A minibinder against the 3-isopropylmalate dehydratase small subunit

The starting design is a 90-residue helical minibinder that rests against a mostly helical patch on the small subunit of 3-isopropylmalate dehydratase, an enzyme of leucine biosynthesis. All structures and effects on binding here are a prediction model's estimates, not measurements.

Target sequence: MKGKVIRYNQKNINTDLIIPARYLTSSDSNLLALHCMEDLDPQFTQKMRKNDYSVLVAGSNFGCGSSREHAPLALKSIGIKIIIAPSFARIFFRNAINIGLKIIEFSEISSIFTGDILDINLKEGLIKNLTRNEDYAIQKNPKFLQEIINEGGLVNFARRNYFSPK

Starting design: MEAREEAREVVRKVESGEMEAKDITAREAKLILKLLLSDPDARASAMKVLMRYYKALTGKEVTNEGEAADAFWYIYDRVLEGGYDFDLDR

In silico complex, binder last:
Amino acid sequence: MKGKVIRYNQKNINTDLIIPARYLTSSDSNLLALHCMEDLDPQFTQKMRKNDYSVLVAGSNFGCGSSREHAPLALKSIGIKIIIAPSFARIFFRNAINIGLKIIEFSEISSIFTGDILDINLKEGLIKNLTRNEDYAIQKNPKFLQEIINEGGLVNFARRNYFSPK
Amino acid sequence: MEAREEAREVVRKVESGEMEAKDITAREAKLILKLLLSDPDARASAMKVLMRYYKALTGKEVTNEGEAADAFWYIYDRVLEGGYDFDLDR
């Protein structure tokens, strides 16, 4: 898939920065999207609306802090399709898998900048930076994670295979 | 006997009542997780058996897809703590 990068250099972007606690009284995805990343970058939602960004690149330990299923939901709802970071907090990783938000652990993020166009092949473990004519090898997801993500996440996987099997 | 055939046999025994879900070992649960994710034809049966296993371990009934996701991660952690690696494809 191809996507345009929006990048934040900060390490330890926690769930409060991704979606502030004051908005957690609702699971309405439209409301969460409106306030996504608000305390990290007040211009985030404007940038998303004005640009065709779909790939978030961030520092290590992304999604740390309190367990919040609202955090990956907010990012997915504002239009992020893939997140690239050197590492993710365990709970954020699982909440992203649950809803089919694609995540990539990749440590060499220093050469990827806002505005770059990436062609990402998760199946083959390859990222092509089309803007900079660079190729990055990524560790392939385990086969089981690829299947869960292809079904749109673990929640959708369970819906299709346990509650409505055919 | 190959691992995937072993998993199918455990699933069959539990579905038929020949084996109780509480008697599934951590190794067998890992094999059933692998079956769930690799064999579309066995997927519904494997999922059903894993949810019975979860109920046997925790007493909790799975009633919606969010609870099923929680059950999946609970079972995943149990088989990982049993010394199995993250890559269930082996």
């Amino acid at each position: 898939m191809k996507g345009k990068v929006i990048r934040y250099n900060q390490k330890n972007i926690n769930t409060d920065l991704i979606i502030p606690a004051r908005y957690l009284t609702s699971s309405d995805s439209n409301l969460l999207a409106l306030h996504c990343m608000e305390d990290l970058d007040p211009q985030f939602t404007q940038k998303m609306r004005k640009n065709d960004y779909s790939v978030l690149v961030a520092g290590s330990n992304f999604g740390c802090g309190s367990s919040r299923e609202h955090a990956p939901l907010a990012l997915k709802s504002i239009g992020i399709k893939i997140i690239i970071a050197p590492s993710f907090a365990r709970i954020f990783f699982r909440n992203a898998i649950n809803i089919g938000l694609k995540i990539i652990e990749f440590s060499e993020i220093s050469s990827i900048f806002t505005g770059d166009i990436l062609d990402i092949n998760l199946k083959e473990g390859l990222i092509k930076n089309l803007t900079r004519n660079e190729d990055y090898a990524i560790q392939k997801n385990p086969k089981f994670l690829q299947e869960i993500i292809n079904e749109g996440g673990l929640v959708n996987f369970a819906r299709r295979n346990y509650f409505s099997p055919k | 006997m190959e691992a995937r055939e072993e998993a199918r046999e455990v699933v069959r025994k539990v579905e038929s009542g020949e084996m109780e879900a509480k008697d599934i070992t951590a190794r067998e649960a890992k094999l059933i997780l692998k079956l769930l994710l690799s064999d579309p034809d066995a997927r519904a049966s494997a999922m059903k058996v894993l949810m019975r296993y979860y109920k046997a371990l925790t007493g909790k009934e799975v009633t919606n897809e969010g609870e099923a996701a929680d059950a999946f991660w609970y079972i995943y952690d149990r088989v990982l703590e049993g010394g199995y690696d993250f890559d269930l494809d082996r």

The binder's second helix lies against target F144, I148 and F157, and its third reaches target Y162. The fourth covers target L154, with salt bridges to target R159 on one side and R90 and R94 on the other. A closing loop runs past target P142 to F144. Throughout, residues numbered below 90 are the binder's, and the rest are the target's.

Each variant is built on, and compared with, the best design so far, called the reference. At first, that is the starting design.

Which direction does binding move with M47→L/E65→Y? Sharply downward, the prediction says. On the third helix, L47 keeps the methionine's contact with target Y162 but trades A158 for N161. On the fourth, Y65 still lies against target V155, R159 and F163, but a neutral ring cannot replace the glutamate's salt bridge to R159. That loss is a plausible cause, though either substitution could contribute.

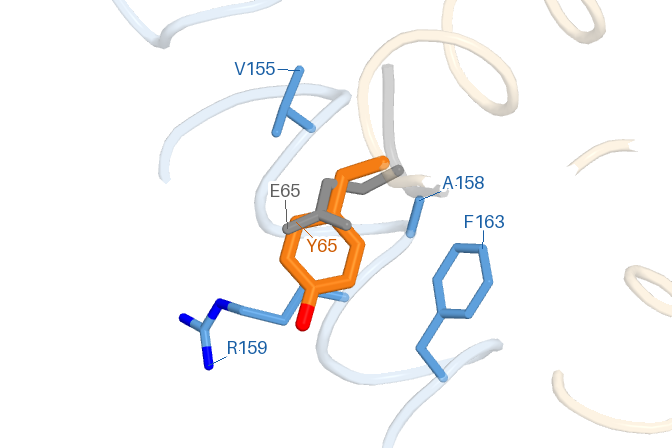
E65→Y beside target V155, A158, R159 and F163, with the old side chain gray, the new one orange and the target residues blue. In every panel, a dashed line is a polar contact in that particular model; the text follows the consensus of the predictions, so the two can differ.

Does D77→E/L88→F improve binding, or is it a liability? It is a predicted liability. D77, on the fourth helix, pairs with target R90 and R94, while the longer glutamate holds only R94. In the closing loop, L88 touches target F144, but F88 finds no lasting partner. Preserving charge and hydrophobic character apparently isn't enough when the shapes change.

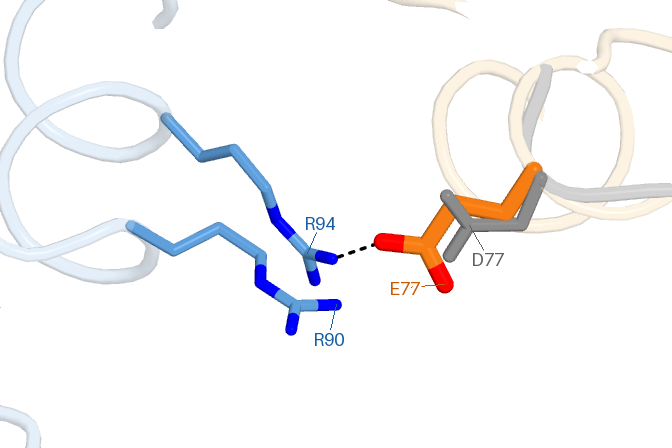
D77→E with target R90 and R94.

Briefly, what does F72→S/F86→Y do to binding? It severely impairs it in the model. F72 projects from the fourth helix onto target F144, I148 and L154, and the small, polar serine reaches only L154. In the loop, Y86 gives up target P142 and F144 and merely grazes Q139. Binder L37 also loses target I148, so the pair seems to strip cover from the hydrophobic center of the site.

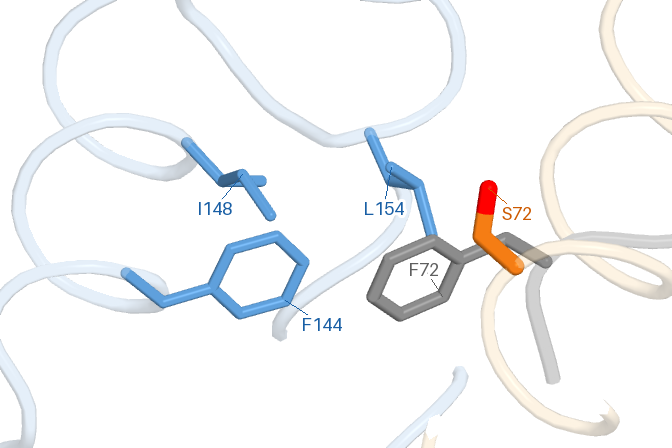
F72→S with target F144, I148 and L154.

Can we tell whether R43→A damages the interface? Predicted binding holds about level, and the reference is unchanged. R43, on the third helix, rests on target F157 and N161, and alanine retains just N161. The long arginine side chain appears to add little in this setting.

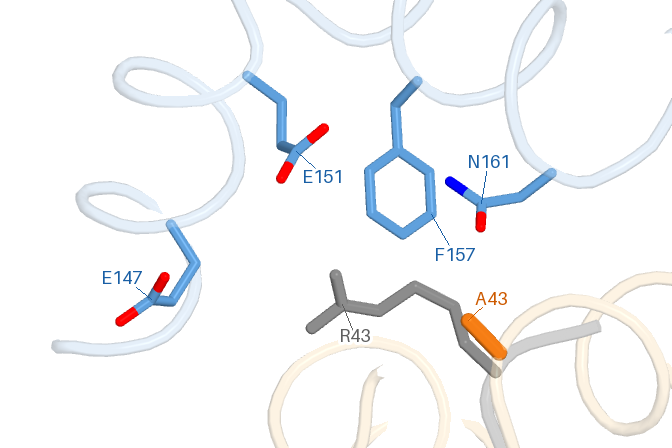
R43→A with target E147, E151, F157 and N161.

Does L36→M reduce the binder's affinity for the target? No, computed affinity increases. Both side chains reach from the second helix to target F157, but with M36 in place, binder M47 meets that ring too. A flexible, unbranched methionine may let the two helices settle more closely around it. This variant becomes the reference.

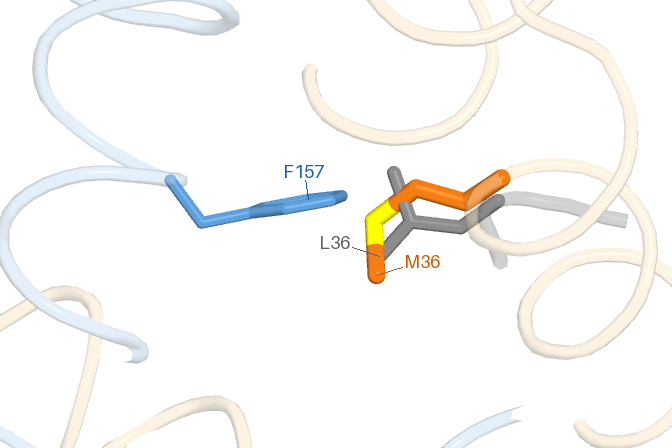
L36→M next to target F157.

Which way does binding move with T63→S/E65→D? Downward, by prediction. Loop position 63 only brushes target F163, whether threonine or serine. D65 keeps the salt bridge to target R159 but loses the glutamate's contact with A158. If position 65 is responsible, its reach matters as well as its charge.

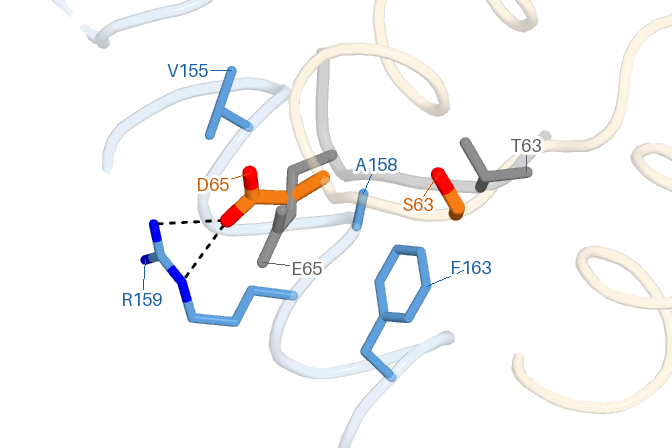
T63→S/E65→D with target V155, A158, R159 and F163.

Is L37→W/R43→T an improvement or a liability? A liability, in the model. L37, on the second helix, fits among target F144, I148 and F157. Tryptophan loses I148, perhaps because its broad ring cannot sit as deeply. T43 still touches target F157 and N161 but lacks the salt bridge to E151 that R43 makes in this reference.

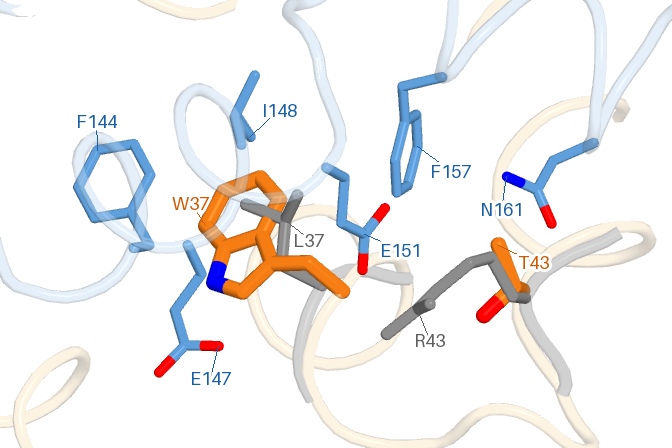
L37→W/R43→T with target F144, E147, I148, E151, F157 and N161.

In short, how does L37→I/M47→A affect binding? Predicted binding is much weaker. I37 keeps target F144 and picks up E147, but lets go of I148 and F157. M47 spans target F157, A158, N161 and Y162, whereas alanine reaches only Y162. Binder F72 and F86 gain contact with target F144, which apparently cannot offset both substituted positions withdrawing from F157.

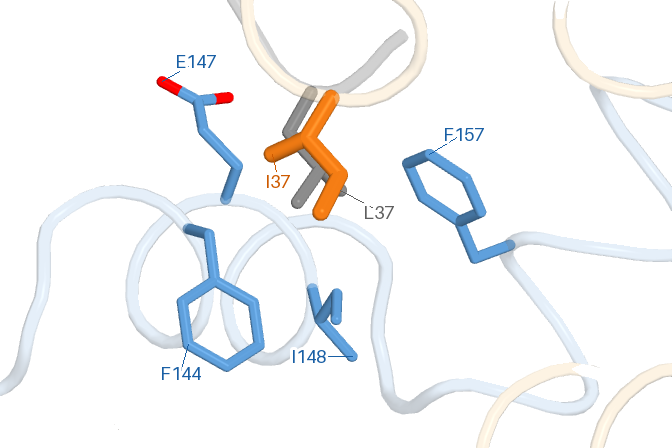
L37→I with target F144, E147, I148 and F157.

Would L37→Y/W73→T damage the interface? Yes, binding is expected to suffer badly. The model cannot place this variant reliably, so its contacts are unknown. In the reference, W73 on the fourth helix lies against target R94, I97 and L154 and hydrogen-bonds to N98. Threonine is probably too small for that job, while tyrosine brings bulk and a hydroxyl to the hydrophobic spot L37 occupies. Either could be disruptive.

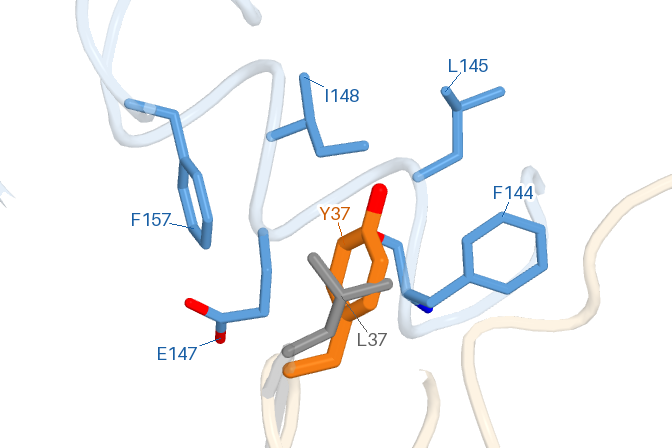
L37→Y, laid onto the reference's pose, with target F144, L145, E147, I148 and F157.

Does M51→R reduce affinity? Yes, modelled affinity falls. M51, on the third helix, leans on target Y162, while arginine only skims Y162 and F163. Binder R43 gains a hydrogen bond to target N161, but M47 loses target F157 and the bridge from E65 to target R159 breaks. A positive charge seems a poor substitute for this nonpolar contact, and it may also draw E65 away from its partner.

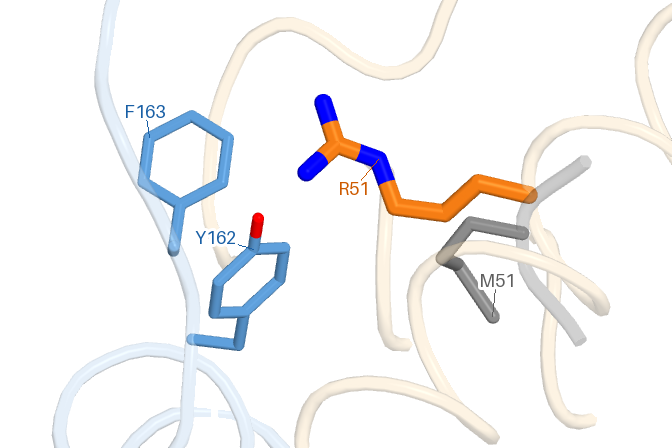
M51→R with target Y162 and F163.

Where does binding go with R43→A/M47→F? Down, according to the prediction. A43 gives up the salt bridge to target E151, and F47 keeps target F157, A158 and Y162 but loses N161. The binder shifts, bringing A44 against target N161 and F86 against P142 and F144. Since R43→A alone is neutral in the starting design, the rigid ring at 47 is the likelier cause.

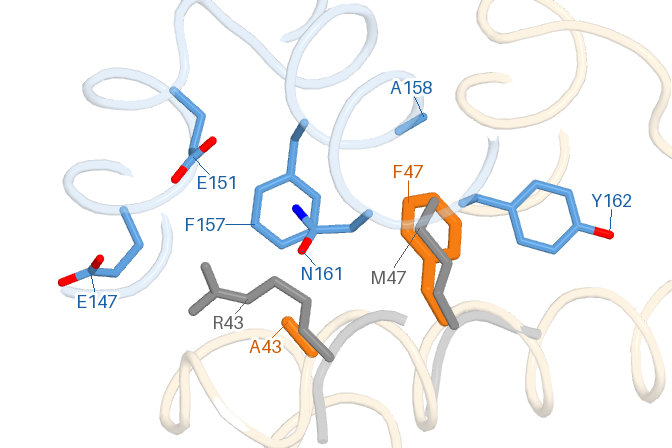
R43→A/M47→F with target E147, E151, F157, A158, N161 and Y162.

Does R43→F/M47→V help binding or hinder it? It is predicted to hinder it. F43 stays against target F157 and N161 but cannot pair with E151. The short, branched V47 reaches only target Y162, and binder M36 and K48 lose target F157 and Y162, respectively. This again suggests that methionine's length and flexibility suit position 47, though the substitution is not tested alone.

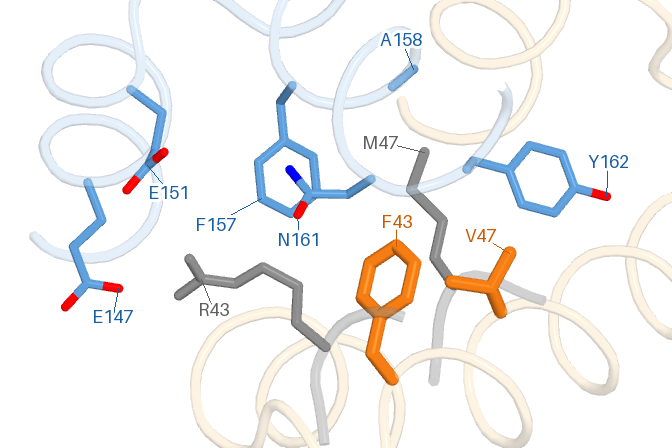
R43→F/M47→V with target E147, E151, F157, A158, N161 and Y162.

Briefly, what about A69→P and binding? There is essentially no computed effect, so the reference stays. A69, on the fourth helix, touches target L154, and proline adds N98 and V155. Binder V62 gains target F163, and F72 and L88 gain F144, while R43 loses its bridge to E151. The extra packing may be offset by that loss or by the strain proline puts on a helix.

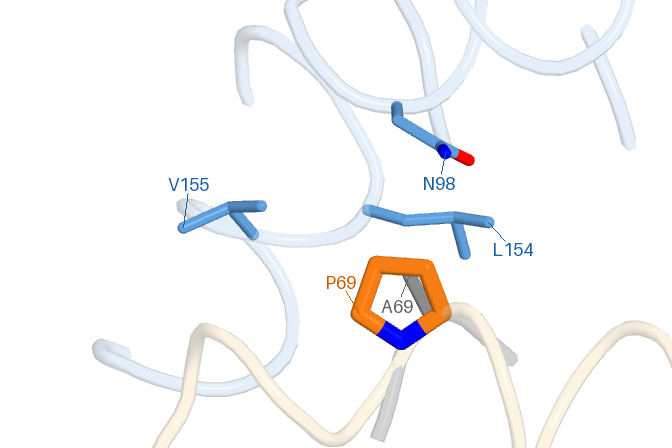
A69→P with target N98, L154 and V155.

Can we say whether E15→L/R43→A harms the interface? It is predicted to benefit binding instead, and both substitutions pass into the new reference. Position 15, on the first helix, has no persistent target contact before or after. A43 loses the bridge to target E151 and only grazes F157 and N161, while binder V62 replaces K48 against target Y162. These contacts don't explain the gain. Leucine might stabilize the binder's own fold, but that is conjecture.

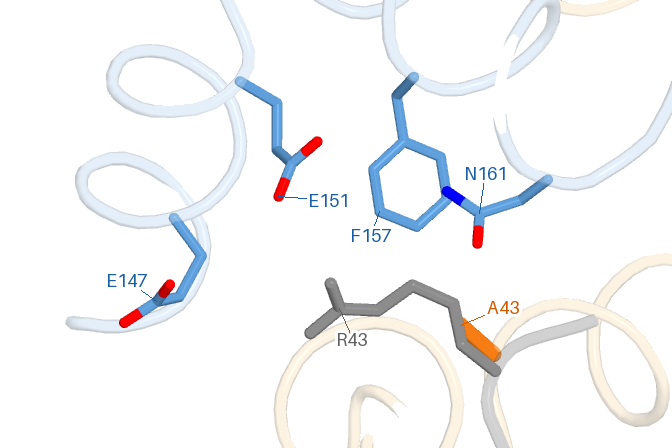
R43→A near target E147, E151, F157 and N161.

Does L37→I/F86→L lower affinity? No, predicted affinity rises, and this variant becomes the reference. I37 keeps target F144, I148 and F157 and adds E147. F86 has no stable partner in the preceding reference, whereas L86 settles on target F144. Binder F72 also gains F144 and Y76 gains L145, though V62 leaves Y162. Closer packing around target F144 probably helps, but neither substitution can take sole credit. The contrast with L37→I/M47→A suggests that the trouble there comes from the alanine, or from that particular pairing.

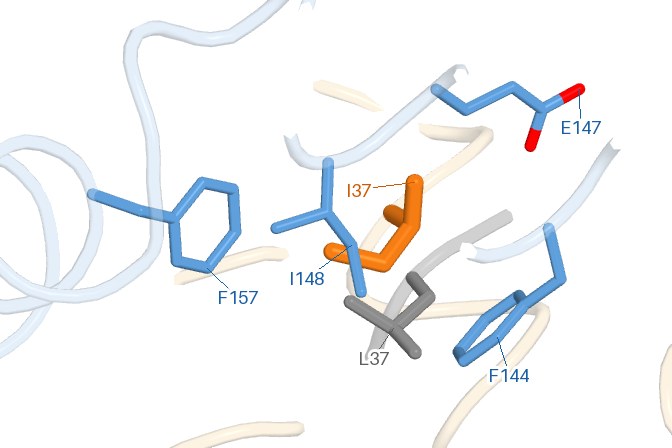
L37→I among target F144, E147, I148 and F157.

Which direction does binding take with W73→M/D87→I? Steeply downward in the prediction, with no reliable placement of the binder. In the reference, W73 covers target R94, I97, L145 and L154 and hydrogen-bonds to N98. D87, in the closing loop, sits against target P142 and K143 and hydrogen-bonds to the backbone of K143 and F144. Neither new side chain can reproduce those bonds, and methionine lacks the broad ring, so both may contribute.

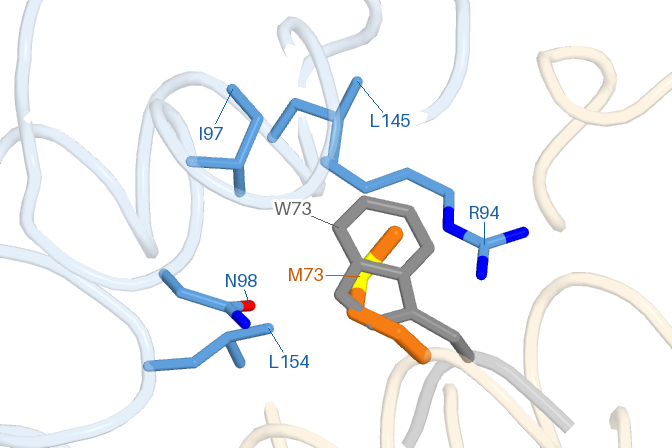
W73→M with target R94, I97, N98, L145 and L154.

The best design overall carries E15→L/L36→M/L37→I/R43→A/F86→L. Its predicted binding is far better than the starting design's, and its interface is modelled with confidence.

Final design: MEAREEAREVVRKVLSGEMEAKDITAREAKLILKLMISDPDAAASAMKVLMRYYKALTGKEVTNEGEAADAFWYIYDRVLEGGYDLDLDR

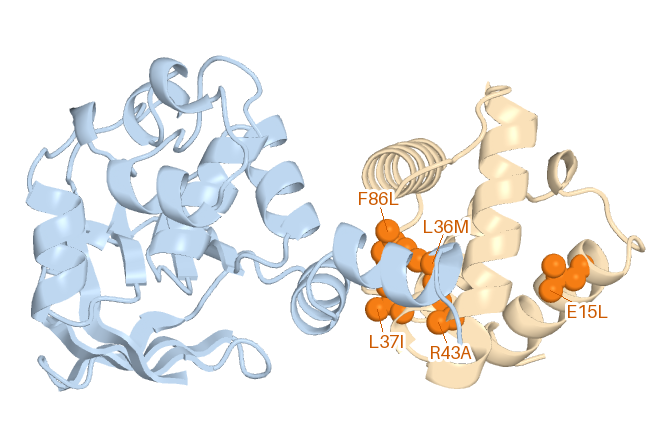
The final complex, with the target pale blue, the binder pale orange and the side chains that differ from the start as orange spheres.

For this target, the predictions favor well-fitted hydrophobic cover over F144, I148, L154 and F157. The binder supplies it with methionine at 36, phenylalanine at 72, tyrosine at 76, and isoleucine at 37 together with leucine at 86. Flexible methionines at 47 and 51 suit the surface around target Y162, and tryptophan at 73 combines broad packing with a hydrogen bond to target N98. Around the edge, the favored residues are acids of suitable length: glutamate at 65 for target R159, aspartate at 77 for R90 and R94, and aspartate at 87 for the backbone of K143 and F144. Position 43 can be small.

The predictions disfavor arginine at 51. On the less direct evidence of paired substitutions, they also argue against large aromatics at 37, smaller side chains at 72 or 73, and replacing M47 or any of those acids.